Researcher: The target is an HTH LytTR-type domain-containing protein from Spirosomataceae.

Target sequence: MKTDIENHVHLGSRIHVAPHTILVLKADQNYTEIILTDGSKILSSTTMGKIEKRLEDYNFFRPNRSTIINLDYFQRLQKAVSSSVIEMKKIGKEMVCPITVSRRRLPLFLAQIES

Starting minibinder: SEEELRRELAAVNMAFGISARMAARGNHERAAQLHEWAQAALRDHLRNVRRYRRARRSGLPVPSQ

Modeller: All structures and effects discussed here are computed predictions, unverified by measurement.

Researcher: What would you expect if A15I+Q33S were applied to the binder?

Modeller: Expect much weaker binding, so the starting design remains the parent. Binder Ala15 rests against target Leu110, while Gln33 grazes target Gln75 and Arg76. The variant has no reliable docked structure. Isoleucine may crowd Leu110, but neither mutation is isolated.

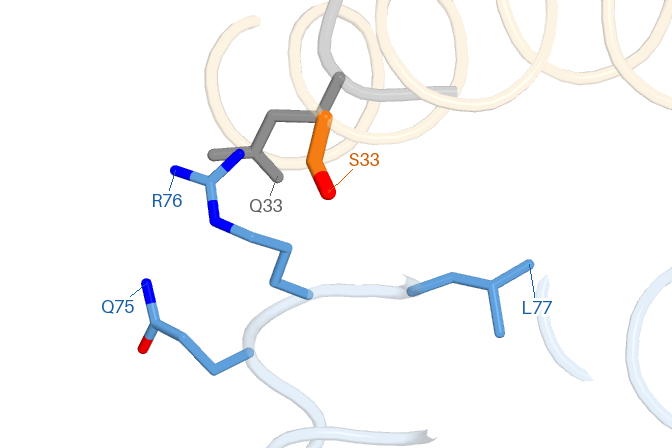
Q33S beside target Gln75, Arg76 and Leu77, with the old side chain gray, the new one orange and target residues blue. Only one of the repeated predictions is pictured each time, with dashes for its possible hydrogen bonds; only those that persist from model to model count as bonds in the text.

Researcher: How would you describe the impact of M14F+R25L+W37K+D44T?

Modeller: Strongly negative, the model predicts, and it cannot place the variant with confidence. Binder Trp37 normally lies against target Leu77, Gln78, Lys79, Ser84 and Leu106, a patch that may suit charged lysine poorly. Threonine also cannot keep binder Asp44's salt bridge to target Lys79.

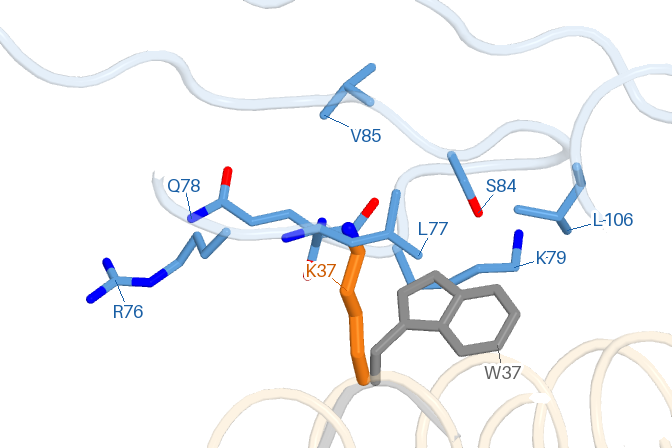
W37K overlaid on the parent's pose, near target Leu77, Lys79, Ser84 and Leu106.

Researcher: Does R21K+Q33E do anything to binding at all?

Modeller: Yes, it greatly weakens predicted binding. Binder Lys21 keeps arginine's salt bridge to target Glu114, and Glu33 gains one to target Arg76, while the binder's Gln65 backbone loses its hydrogen bond to target Arg103. These contacts don't explain so large a drop.

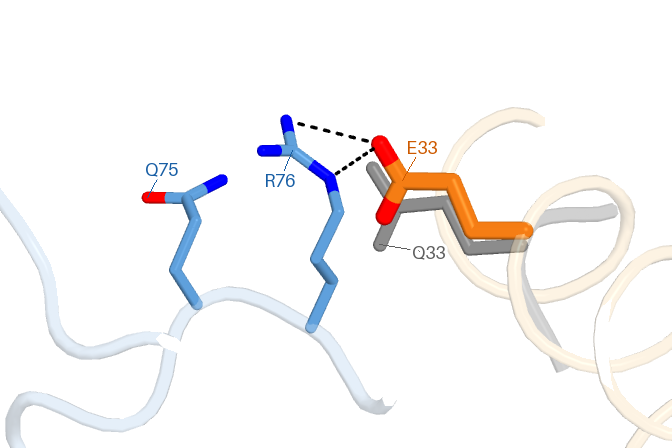
Q33E beside target Gln75 and Arg76.

Researcher: In what direction, if any, would R7E+I18V move binding?

Modeller: Upward, in the prediction, so this becomes the parent. Binder Arg7 has no stable partner, whereas Glu7 forms a salt bridge with target Arg103. The smaller Val18 keeps isoleucine's contact with target Glu114 but leaves Leu110. Binder Met22 and Leu34 now meet target Ile113 and Leu110 respectively, although binder Gln65 loses its hydrogen bond. Charge pairing and repacking could both contribute.

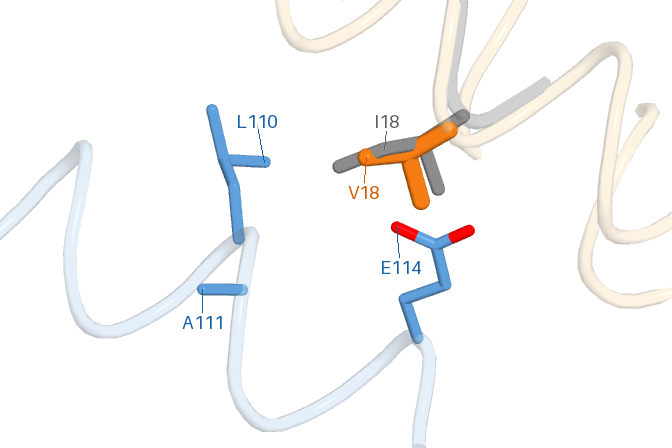
I18V beside target Leu110, Ala111 and Glu114.

Researcher: What would you expect from R25N?

Modeller: Expect roughly unchanged binding, and the parent keeps Arg25. That arginine forms a salt bridge with target Glu114, while asparagine finds no lasting contact. The bridge seems dispensable, perhaps because binder Arg21 also pairs with that glutamate.

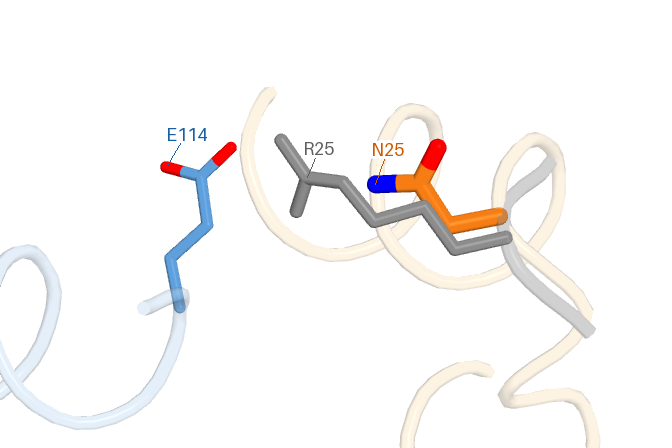
R25N near target Glu114.

Researcher: How would you describe the impact of A11E+L34V?

Modeller: Negative, as modelled. Binder Ala11 sits against target Leu106, but glutamate only skims that area. Shortening binder Leu34 trades packing against target Leu110 for a glancing contact with Ile113. The binder also loses Glu7's salt bridge and Ala15's packing. Gains at its Met22, Arg25 and Ala41 apparently cannot offset a looser hydrophobic centre.

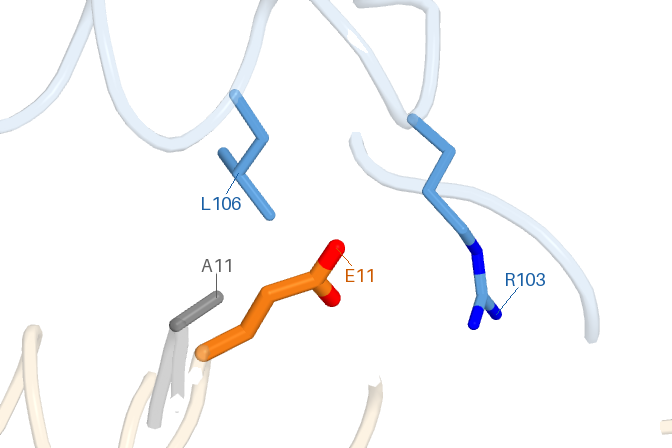
A11E beside target Arg103 and Leu106.

Researcher: Does E4D+R25I+A40K+A41P do anything to binding?

Modeller: Yes, it sharply weakens predicted binding, leaving no dependable pose. Binder Ala40 and Ala41 face target Lys79 from the second helix. A new lysine could repel that residue and proline could distort the helix, though the other mutations may share the blame.

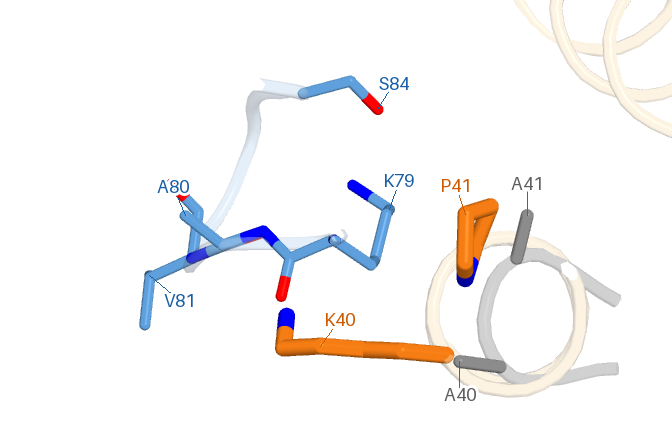
A40K+A41P overlaid on the parent's pose, near target Lys79, Val81 and Ser84.

Researcher: Which way, if any, would M22F+W37M move binding?

Modeller: Far downward, by prediction, with the binder's placement uncertain. Flexible methionine probably cannot replace the broad ring of binder Trp37, and phenylalanine may fit poorly where binder Met22 meets target Ile113.

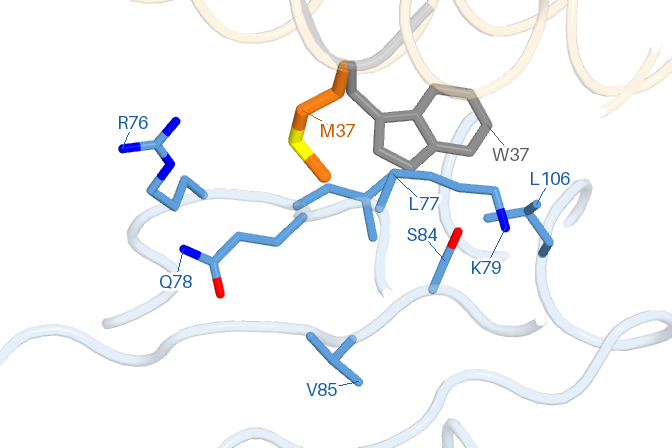
W37M overlaid on the parent's pose, near target Leu77, Lys79, Ser84 and Leu106.

Researcher: What would you expect with M14V+V18H+R21Y+A41W?

Modeller: Expect far weaker binding. Binder Met14, Val18 and Arg21 line the target helix from Pro107 to Glu114. Replacing them removes a salt bridge and may spoil the packing, while Trp41 adds bulk near target Lys79. No trustworthy pose is available to confirm this.

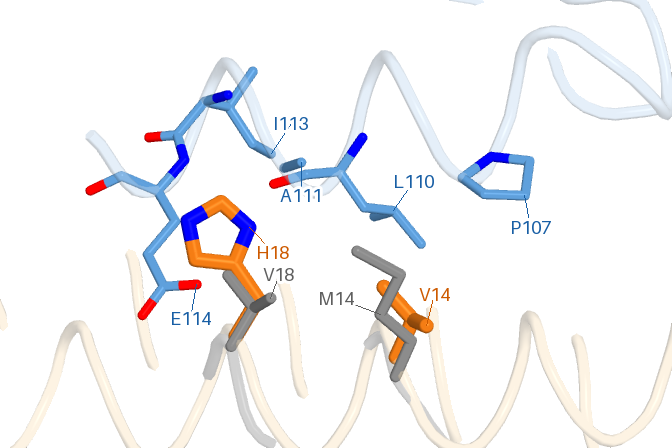
M14V+V18H overlaid on the parent's pose, near target Pro107, Leu110 and Glu114.

Researcher: What is the impact of E7D+L34K?

Modeller: Very negative, in the model, with no convincing complex. Lysine puts a charge where binder Leu34 touches hydrophobic target Leu110, which is probably costly. The shorter Asp7 may also struggle to reach target Arg103.

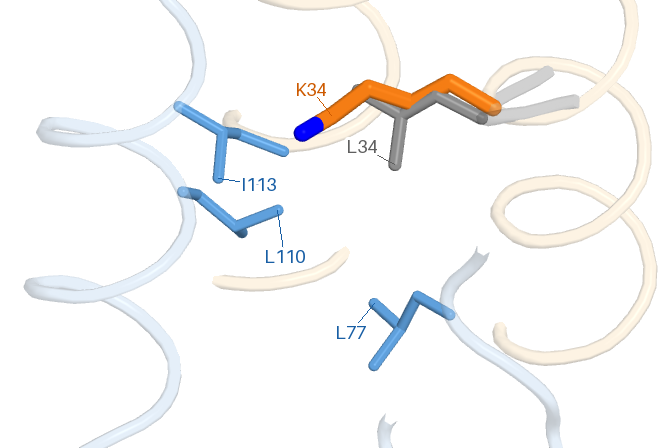
L34K overlaid on the parent's pose, near target Leu77, Leu110 and Ile113.

Researcher: Does E4Y+L34E+W37V+D44Y affect binding at all?

Modeller: Yes, computed binding falls steeply, and the pose is unresolved. The binder gains a charge beside target Leu110, loses its ring at 37 and gives up the acid that pairs with target Lys79. Any of these could hurt.

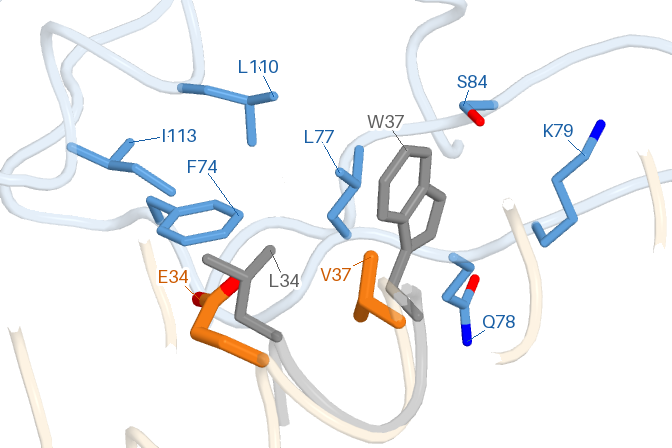
L34E+W37V overlaid on the parent's pose, near target Leu77, Lys79 and Leu110.

Researcher: In what direction, if any, would W37F move binding?

Modeller: Upward, the model predicts, and Phe37 joins Glu7 and Val18 in the parent. Like tryptophan, it contacts target Leu77, Gln78, Lys79, Ser84 and Leu106, but it lacks the hydrogen bond to Ser84. That bond appears unnecessary, and the smaller ring may fit more comfortably.

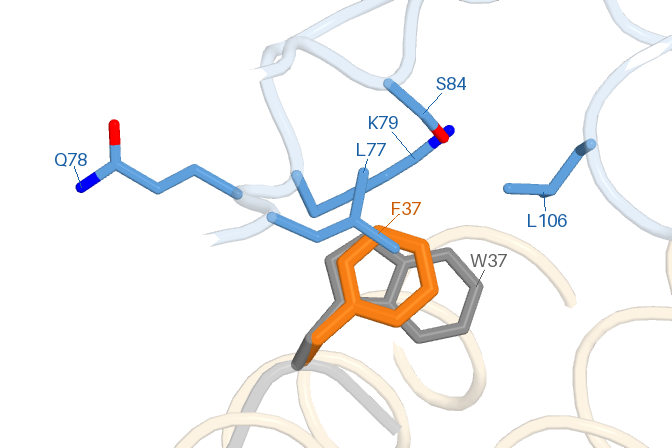
W37F beside target Leu77, Gln78, Lys79, Ser84 and Leu106.

Researcher: What would you expect if V18I+F37W were applied?

Modeller: Expect much weaker binding. Binder Ile18 touches target Leu110 and Glu114, as valine does in this parent. The restored tryptophan exchanges target Lys79 and Ser84 packing for Val81 and a hydrogen bond to Lys79's backbone. That fits a preference for phenylalanine, though isoleucine may contribute.

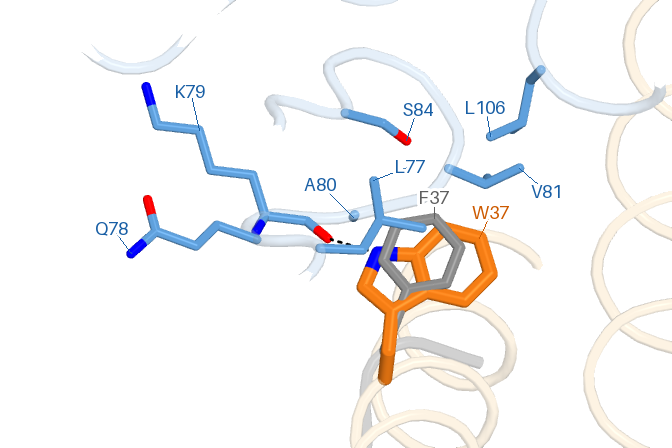
F37W beside target Leu77, Lys79, Val81 and Leu106.

Researcher: How would you describe the impact of R21K+R25Y+Q33W+A40W?

Modeller: Heavily negative, by prediction, and the new contacts are uncertain. Binder Gln33 brushes target Gln75 and Arg76, and Ala40 sits against target Lys79. Tryptophans there may be too bulky, while the binder also loses both arginines that engage target Glu114.

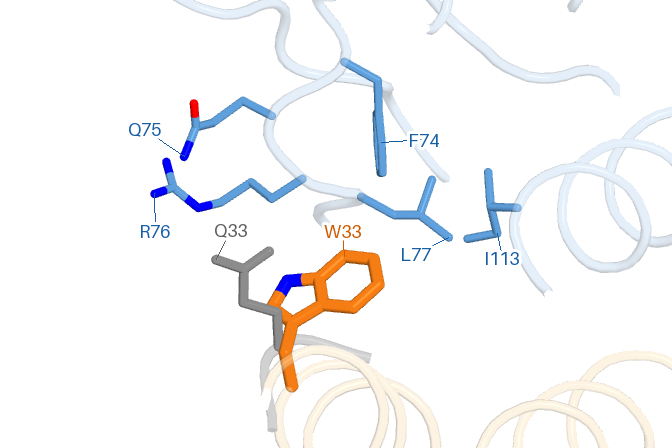
Q33W near target Phe74, Gln75, Arg76 and Leu77.

Researcher: Does A11V+R21W+F37Y+A41V do anything to binding?

Modeller: Yes, modelled binding is far weaker, without a credible pose. The valines enlarge small binder residues facing target Leu106 and Lys79, Tyr37 adds a hydroxyl to a packed ring, and Trp21 cannot form a salt bridge with target Glu114. Their effects can't be separated.

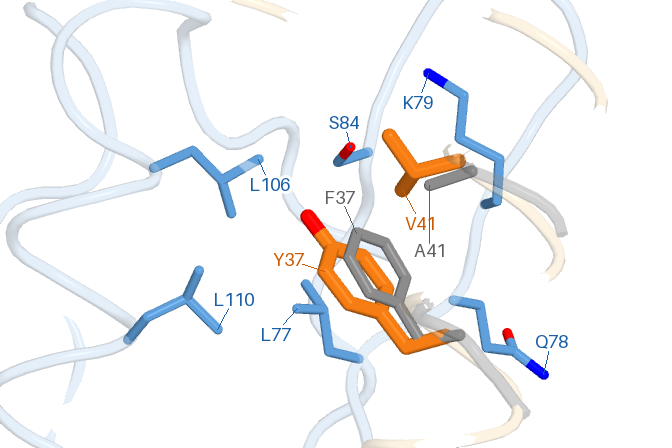
F37Y+A41V overlaid on the parent's pose, near target Leu77, Lys79 and Leu106.

Researcher: Which way, if any, would E4F+M14Q+Q33N+D44E move binding?

Modeller: Upward, as computed, and all four are kept. Binder Gln14 retains methionine's packing against target Pro107 and Leu110, loses Ala111 and hydrogen-bonds to Pro107's backbone. Binder Asn33 replaces glutamine's faint contacts with packing against target Arg76 and a hydrogen bond to Leu77's backbone. Binder Phe4 and Glu44 lie against target Arg103 and Lys79 respectively, without the former salt bridges, and binder Ala41 settles against Lys79. The backbone bonds may outweigh the lost bridges, but no mutation earns the credit alone.

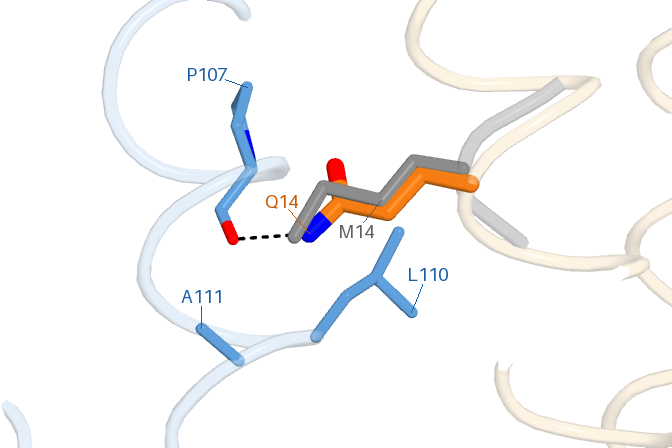
M14Q beside target Pro107, Leu110 and Ala111.

Researcher: Which design is best overall?

Modeller: The one carrying E4F+R7E+M14Q+I18V+Q33N+W37F+D44E. It is predicted to bind far better than the start, with a confidently modelled interface.

Its sequence: SEEFLREELAAVNQAFGVSARMAARGNHERAANLHEFAQAALREHLRNVRRYRRARRSGLPVPSQ

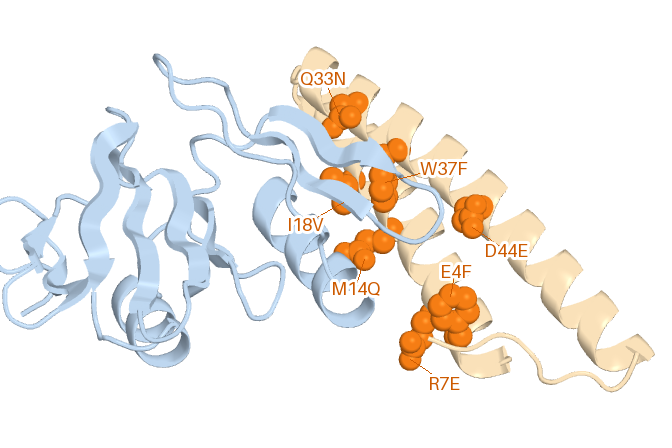
The final complex, with the target pale blue, the binder pale orange and side chains that differ from the start as orange spheres.

Researcher: What does this target want from a binder?

Modeller: The predictions favor a hydrophobic centre, most clearly phenylalanine at binder position 37, between the target's Leu77 to Lys79 strand and Leu106. Binder Ala15, Met22 and Leu34 extend that packing over target Leu110, Ile113 and Leu77, with Val18 alongside.

Around it, they favor binder Glu7 opposite target Arg103, Arg21 opposite target Glu114, and amides at 14 and 33 that reach the target backbone, though these preferences come from combined mutations. Salt bridges from binder positions 4, 25 and 44 appear optional.

They disfavor variants with charge at binder position 34, nonaromatic residues at 37, or larger residues replacing the alanines at 11, 15, 40 and 41, again always in company with other mutations.